The starting design is a helical minibinder of 70 residues, set against a bacterial thioredoxin-like fold domain-containing protein.

Target sequence: MTTHILFYRSIFCPRCALARRYLQQLASADSSIRIEEIDILLSPRRAWLDGIRMIPALKVDDQVLSGLHLSKSAIADFISRQKP

Starting binder: RKRELRREIFERMKEAARGDEERMDEYSFYFEVLGIAGSERLMEKFLKAFEENPNDVYDAYERALKEVMQ

Every structure and binding change here is a computer's prediction, and none has been observed in an experiment.

The binder presents helices 2 and 4 to the target. Its Glu26, Phe29, Tyr30 and Tyr58 meet a target helix bearing Pro44, Arg45 and Trp48. Its Val33, Ile36 and Ala37 gather around Leu41 in a target loop, while its Leu65 and Met69 cover target Leu42. Binder Tyr61 spans loop and helix, hydrogen bonding to the backbone of target Leu41.

## Round 1: position 32

What is your best estimate: does p.Glu32Met strengthen, weaken or preserve binding? It strengthens it, by this prediction. Binder Glu32, on helix 2, has no lasting partner, whereas methionine lies against target Arg53 and Met54. Its flexible, nonpolar chain probably suits both the other methionine and the hydrocarbon stem of the arginine. This variant becomes the current lead.

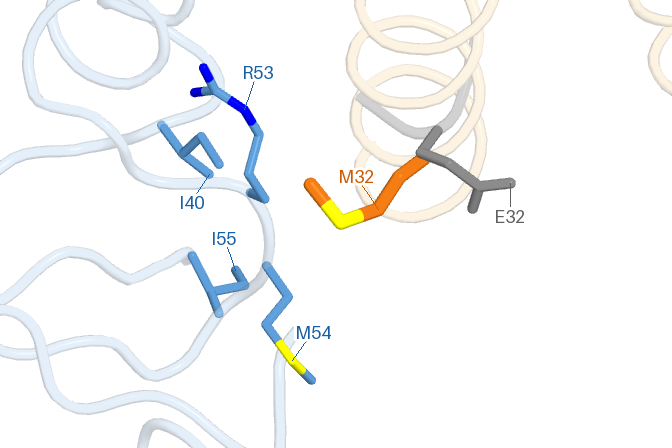
The p.Glu32Met change is shown near target Arg53 and Met54, with the old side chain gray, the new one orange and target residues blue. Here and below, any dashes link polar atoms that lie close in one sampled model; the text follows the consensus of the predictions, so the two can differ.

## Round 2: position 32

Is the p.Met32Ile variant predicted to bind more strongly? No, it appears to bind far more weakly. Isoleucine loses hold of target Arg53 and Met54, and binder Ile36 parts from target Ile55. Being nonpolar seems insufficient here, perhaps because a shorter, branched chain lacks the reach. The binder keeps Met32.

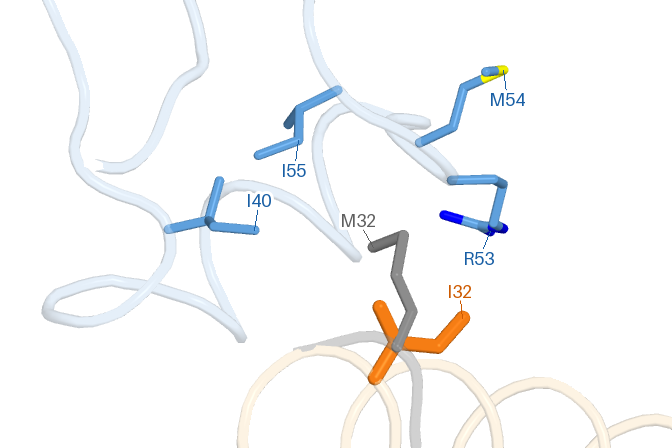
The p.Met32Ile change is shown with target Ile40, Arg53, Met54 and Ile55.

## Round 3: position 8

What would you expect from p.Glu8Leu? Expect stronger binding, probably. Neither residue at this helix 1 position steadily touches the target, so the contacts do not explain the gain. Leucine might help the binder's own fold, though that is a guess. Leu8 joins the current lead.

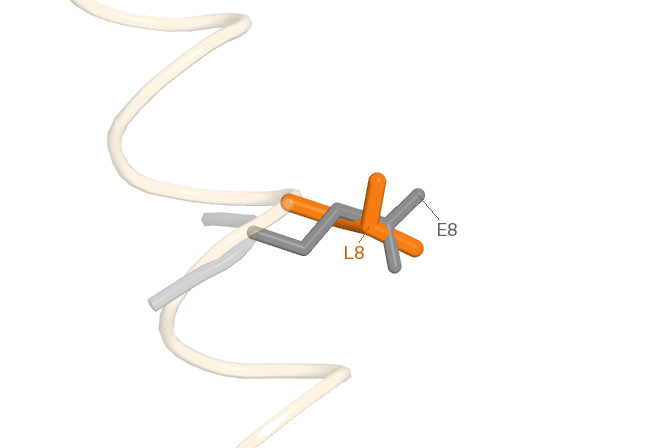
The p.Glu8Leu change is shown with no target residue near enough to draw.

## Round 4: positions 26, 29 and 58

How would you classify p.Glu26Asn + p.Phe29Tyr + p.Tyr58Gln: enhancing, neutral or detrimental? Severely detrimental to predicted affinity. In the current lead, binder Glu26 touches target Trp48, binder Phe29 sits among target Pro44, Trp48 and Arg53, and binder Tyr58 meets target Arg45. The variant cannot be placed reliably on the target. Added polarity at position 29 or the lost ring at 58 could be responsible, but the changes cannot be separated, and none is kept.

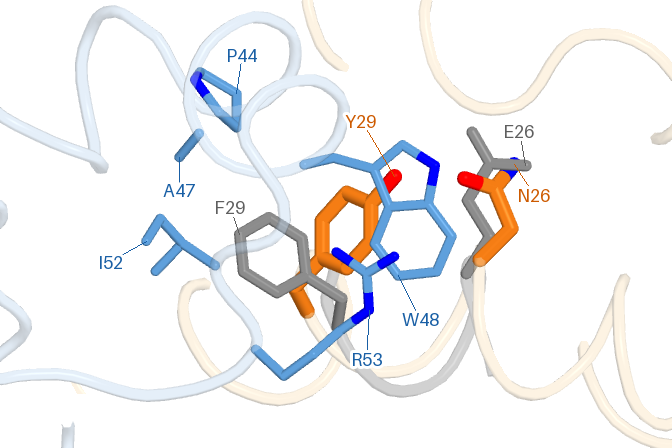
The p.Glu26Asn + p.Phe29Tyr changes are overlaid on the earlier design's pose, near target Pro44, Trp48 and Arg53.

## Round 5: positions 30, 37 and 61

Suppose we introduce p.Tyr30Met + p.Ala37Tyr + p.Tyr61His: is binding predicted to drop? Yes, and steeply. Binder Met30 still touches target Pro44, and binder His61 retains the hydrogen bond to target Leu41. At binder position 37, tyrosine trades alanine's contact with Leu41 for target Ser10, Phe12, Cys13, Ile40 and Ile55.

Meanwhile, binder Met32 loses target Met54, and binder Ile36 loses target Leu41 and Ile55. The bulky ring may displace its neighbors, although this round isolates no single change. A wider footprint need not mean a better fit, and the current lead stands.

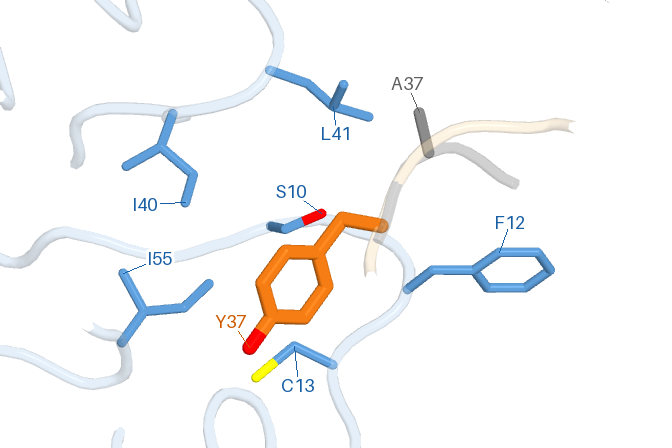
The p.Ala37Tyr change is shown among target Ser10, Phe12, Cys13, Ile40, Leu41 and Ile55.

## Round 6: position 33

Should you prioritize p.Val33Glu when choosing binders to make? No, predicted binding falls sharply. Binder Val33 rests against target Leu41, and with glutamate there is no dependable bound arrangement. Burying a charge against this nonpolar loop is probably costly, so valine stays.

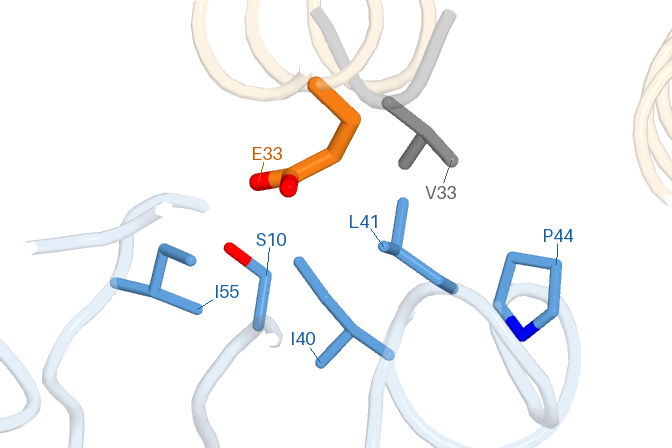
The p.Val33Glu change is shown with target Ile40, Leu41, Pro44 and Ile55.

## Round 7: position 61

Would you estimate that p.Tyr61Asp strengthens, weakens or preserves binding? It weakens it greatly, as computed. Binder Tyr61 reaches from helix 4 to bond with the backbone of target Leu41 and lean on target Pro44. With aspartate, the binder's placement becomes uncertain. A short, charged side chain presumably supplies neither the reach nor the flat surface of the ring, and tyrosine is retained.

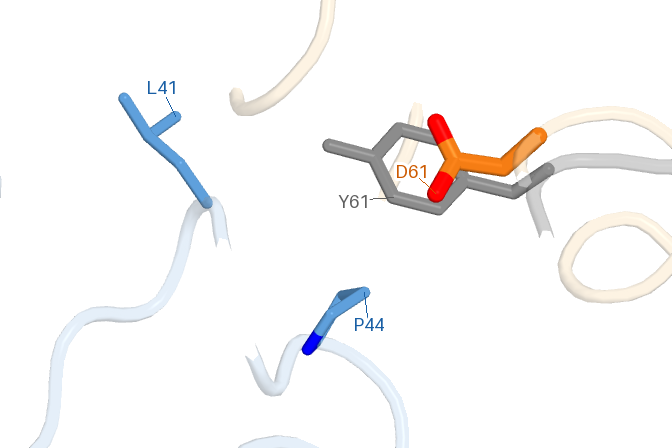
The p.Tyr61Asp change is shown beside target Leu41 and Pro44.

## Round 8: position 26

Is p.Glu26Tyr predicted to tighten binding? No, the variant appears to bind more weakly. Either side chain touches target Trp48, and binder Phe29 and Val33 even gain contact with target Ile40. Pairing aromatic rings sounds attractive, and these contacts leave the decline unexplained. The binder keeps Glu26.

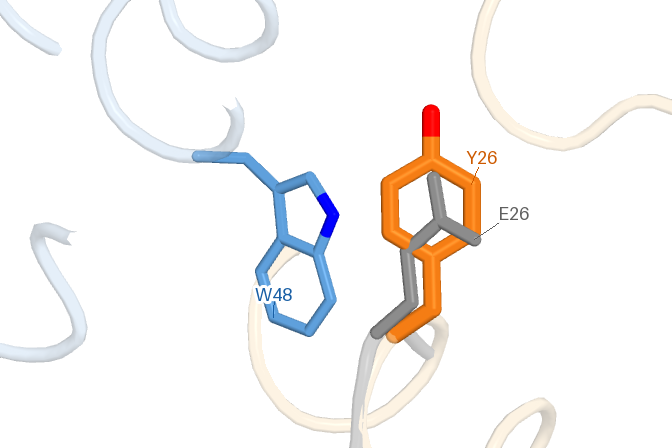
The p.Glu26Tyr change is shown next to target Trp48.

## Round 9: position 30

What do you expect if we apply p.Tyr30Phe? Expect much weaker binding, most likely. Only a hydroxyl is removed, yet the ring no longer settles on target Pro44. Binder Val33 picks up that proline, while binder Leu65 loses target Leu42. The hydroxyl may help set how the binder sits, even though it has no steady hydrogen bond to the target in the current lead. Tyrosine stays.

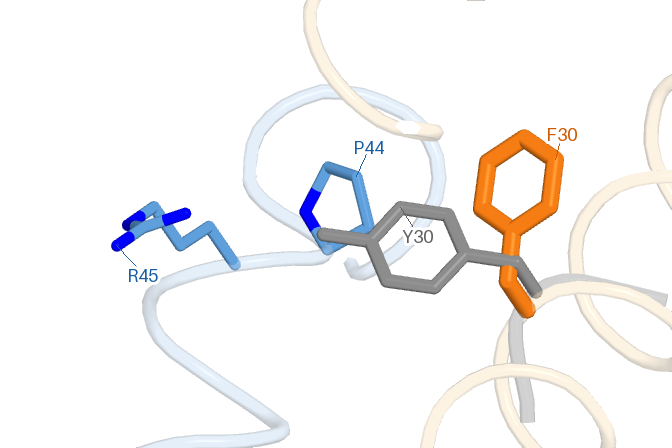
The p.Tyr30Phe change is shown with target Pro44 and Arg45.

## Round 10: positions 10, 31 and 58

Is p.Phe10Tyr + p.Phe31Leu + p.Tyr58His enhancing, neutral or detrimental? Enhancing, in terms of modelled affinity. Binder positions 10 and 31 have no persistent target contact before or after. At position 58 on helix 4, tyrosine touches target Arg45, while the smaller histidine meets target Trp48 as well.

Elsewhere, binder Tyr30 gains a hydrogen bond to the backbone of target Arg45, binder Phe29 reaches target Ile40, and binder Met32 renews a lapsed contact with target Arg53. Histidine may allow closer seating, but this round alone cannot assign credit. All three changes enter the current lead.

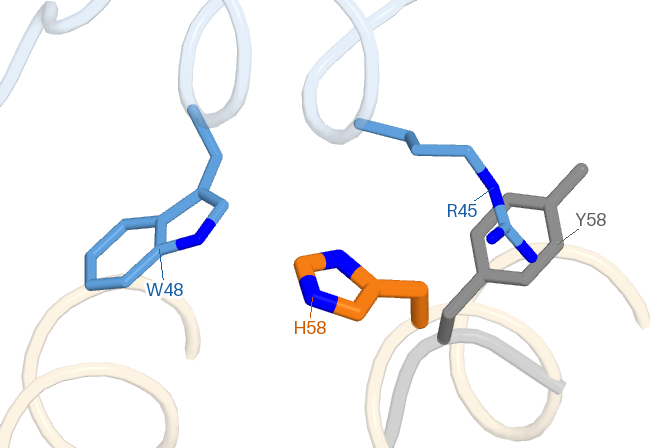
The p.Tyr58His change is shown beside target Arg45 and Trp48.

## Round 11: position 62

Assume p.Glu62Ile is introduced: does predicted binding drop? Yes, it is predicted to drop. In the current lead, binder Glu62 on helix 4 forms a salt bridge with target Arg45, which uncharged isoleucine cannot replace. Binder Met32, Val33 and Ala37 also lose target Arg53, Pro44 and Leu41, respectively, suggesting that the charge pair steadies the wider interface. Glutamate remains.

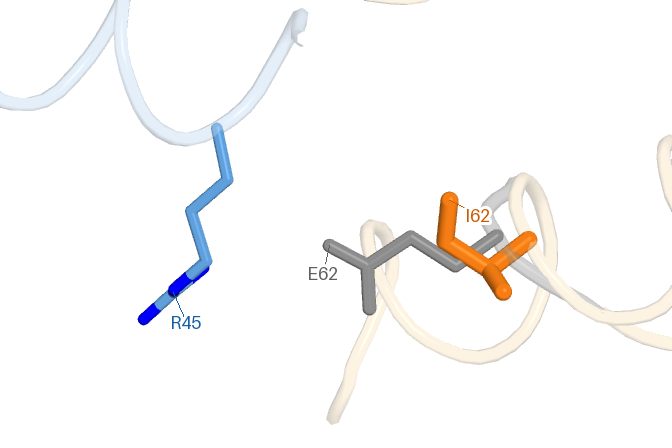
The p.Glu62Ile change is shown with target Arg45.

## Round 12: position 29

Does p.Phe29Asp deserve priority at the bench? No, computed binding falls a long way. Binder Phe29 nestles among target Ile40, Pro44, Trp48 and Arg53, whereas the aspartate variant yields no trustworthy complex. A small carboxylate would likely leave this largely nonpolar site unfilled, at a cost the nearby arginine cannot repay. Phenylalanine is kept.

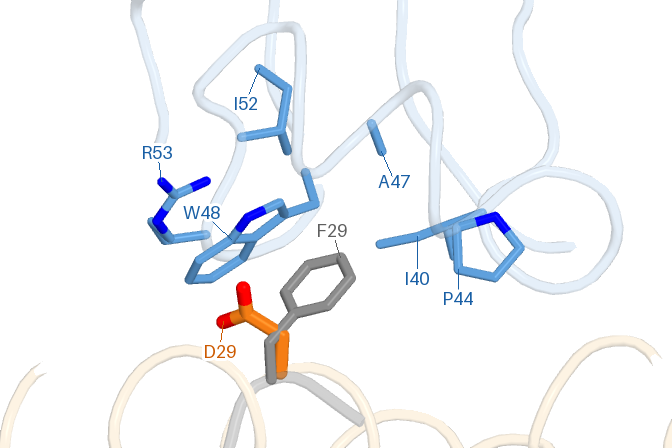
The p.Phe29Asp change is overlaid on the earlier design's pose, among target Ile40, Pro44, Trp48 and Arg53.

## Round 13: position 65

What is your estimate for p.Leu65Val: stronger, weaker or preserved binding? Weaker, by this prediction. Binder Leu65 touches target Leu42, and valine, a carbon shorter, apparently cannot reach it. Along the same helix, binder His58 loses target Trp48 and binder Glu62 loses its salt bridge to target Arg45. Leucine stays.

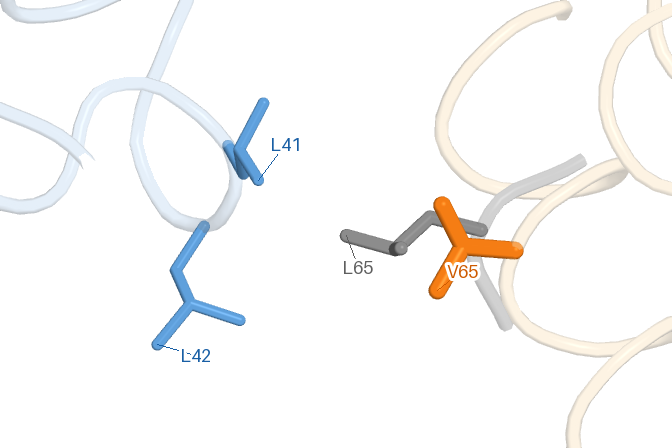
The p.Leu65Val change is shown near target Leu41 and Leu42.

## Round 14: position 58

Is the p.His58Tyr variant predicted to bind more strongly? No, it appears weaker. Tyrosine keeps contact with target Arg45 but gives up target Trp48, and that arginine loses both its backbone hydrogen bond with binder Tyr30 and its salt bridge with binder Glu62. Because binder Tyr10 and Leu31 are still present, this reversal indicates that histidine itself contributes to the gain in round 10. It remains in the current lead.

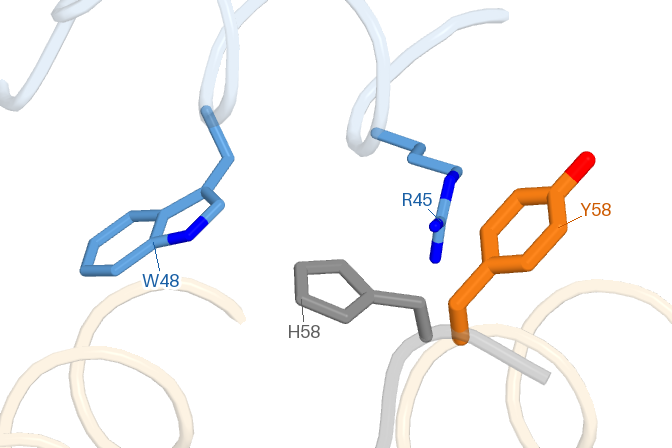
The p.His58Tyr change is shown with target Arg45 and Trp48.

## Round 15: position 61

What should we expect of p.Tyr61His? Expect weaker binding, probably. Like tyrosine, histidine bonds to the backbone of target Leu41 and touches target Pro44, but its surroundings shift. Binder Phe29, Ile36 and Leu65 gain target Ala47, Phe12 and Leu41, respectively, while binder Val33, Ile36 and His58 lose target Pro44, Leu41 and Trp48. The shorter ring may preserve the bond at the price of a poorer overall fit. Tyrosine is retained.

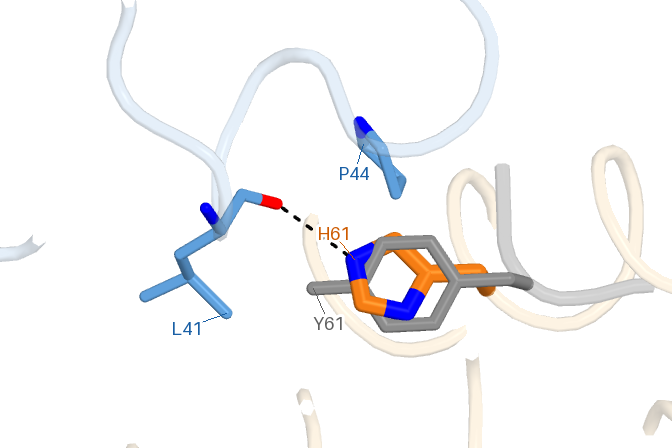
The p.Tyr61His change is shown beside target Leu41 and Pro44.

## Round 16: positions 32, 41 and 58

Would you call p.Met32Ser + p.Arg41Glu + p.His58Tyr enhancing, neutral or detrimental? Strongly detrimental to predicted affinity. Binder Ser32 lacks methionine's contacts with target Arg53 and Met54, and binder Tyr58 holds target Arg45 without Trp48. Binder position 41, on helix 3, has no steady target partner either way. Binder Phe29 and Val33 also lose target Ile40, and binder Tyr30 loses its hydrogen bond. Earlier rounds cast suspicion on positions 32 and 58, but each change's share is unknown, and none is kept.

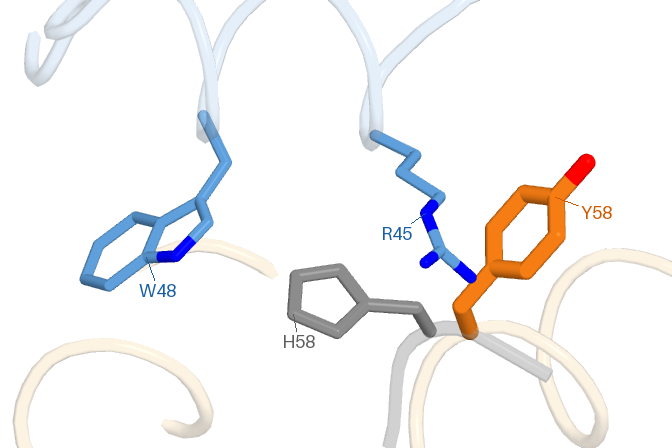
The p.His58Tyr change in this combination is shown near target Arg45 and Trp48.

## What the target asks of a binder

The best design is the one from round 10, carrying p.Glu8Leu + p.Phe10Tyr + p.Phe31Leu + p.Glu32Met + p.Tyr58His. It is predicted to bind far better than the start, with a confidently modelled interface.

Final binder: RKRELRRLIYERMKEAARGDEERMDEYSFYLMVLGIAGSERLMEKFLKAFEENPNDVHDAYERALKEVMQ

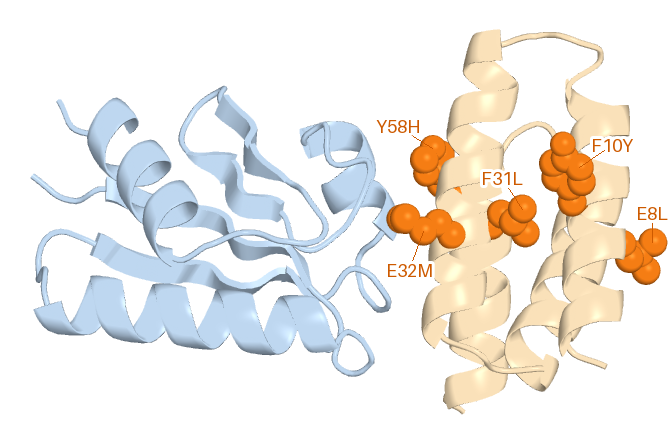
The whole final complex is shown with the target pale blue, the binder pale orange and side chains that differ from the start as orange spheres.

The predictions favor a nonpolar center on binder helix 2: aromatic Phe29 between target Pro44, Trp48 and Arg53, compact Val33 against target Ile40 and Leu41, and long, flexible Met32 reaching target Arg53 and Met54. On helix 4, they favor the length of binder Leu65 against target Leu42. Binder Ile36 and Met69 add nonpolar contacts but are never varied.

Around that center, they favor well-placed polar groups: binder Tyr30 and Tyr61 bonding to the target backbone, binder His58 against target Arg45 and Trp48, and binder Glu62 pairing with that arginine. Binder Leu8 is also preferred, for reasons the interface does not reveal.

They argue against negative charge at binder positions 29, 33 and 61, shorter side chains at 32, 61 and 65, tyrosine at 26 or 58, and removing the hydroxyl at 30 or the charge at 62. A bulky residue at 37 remains suspect, though it is tried only alongside other changes.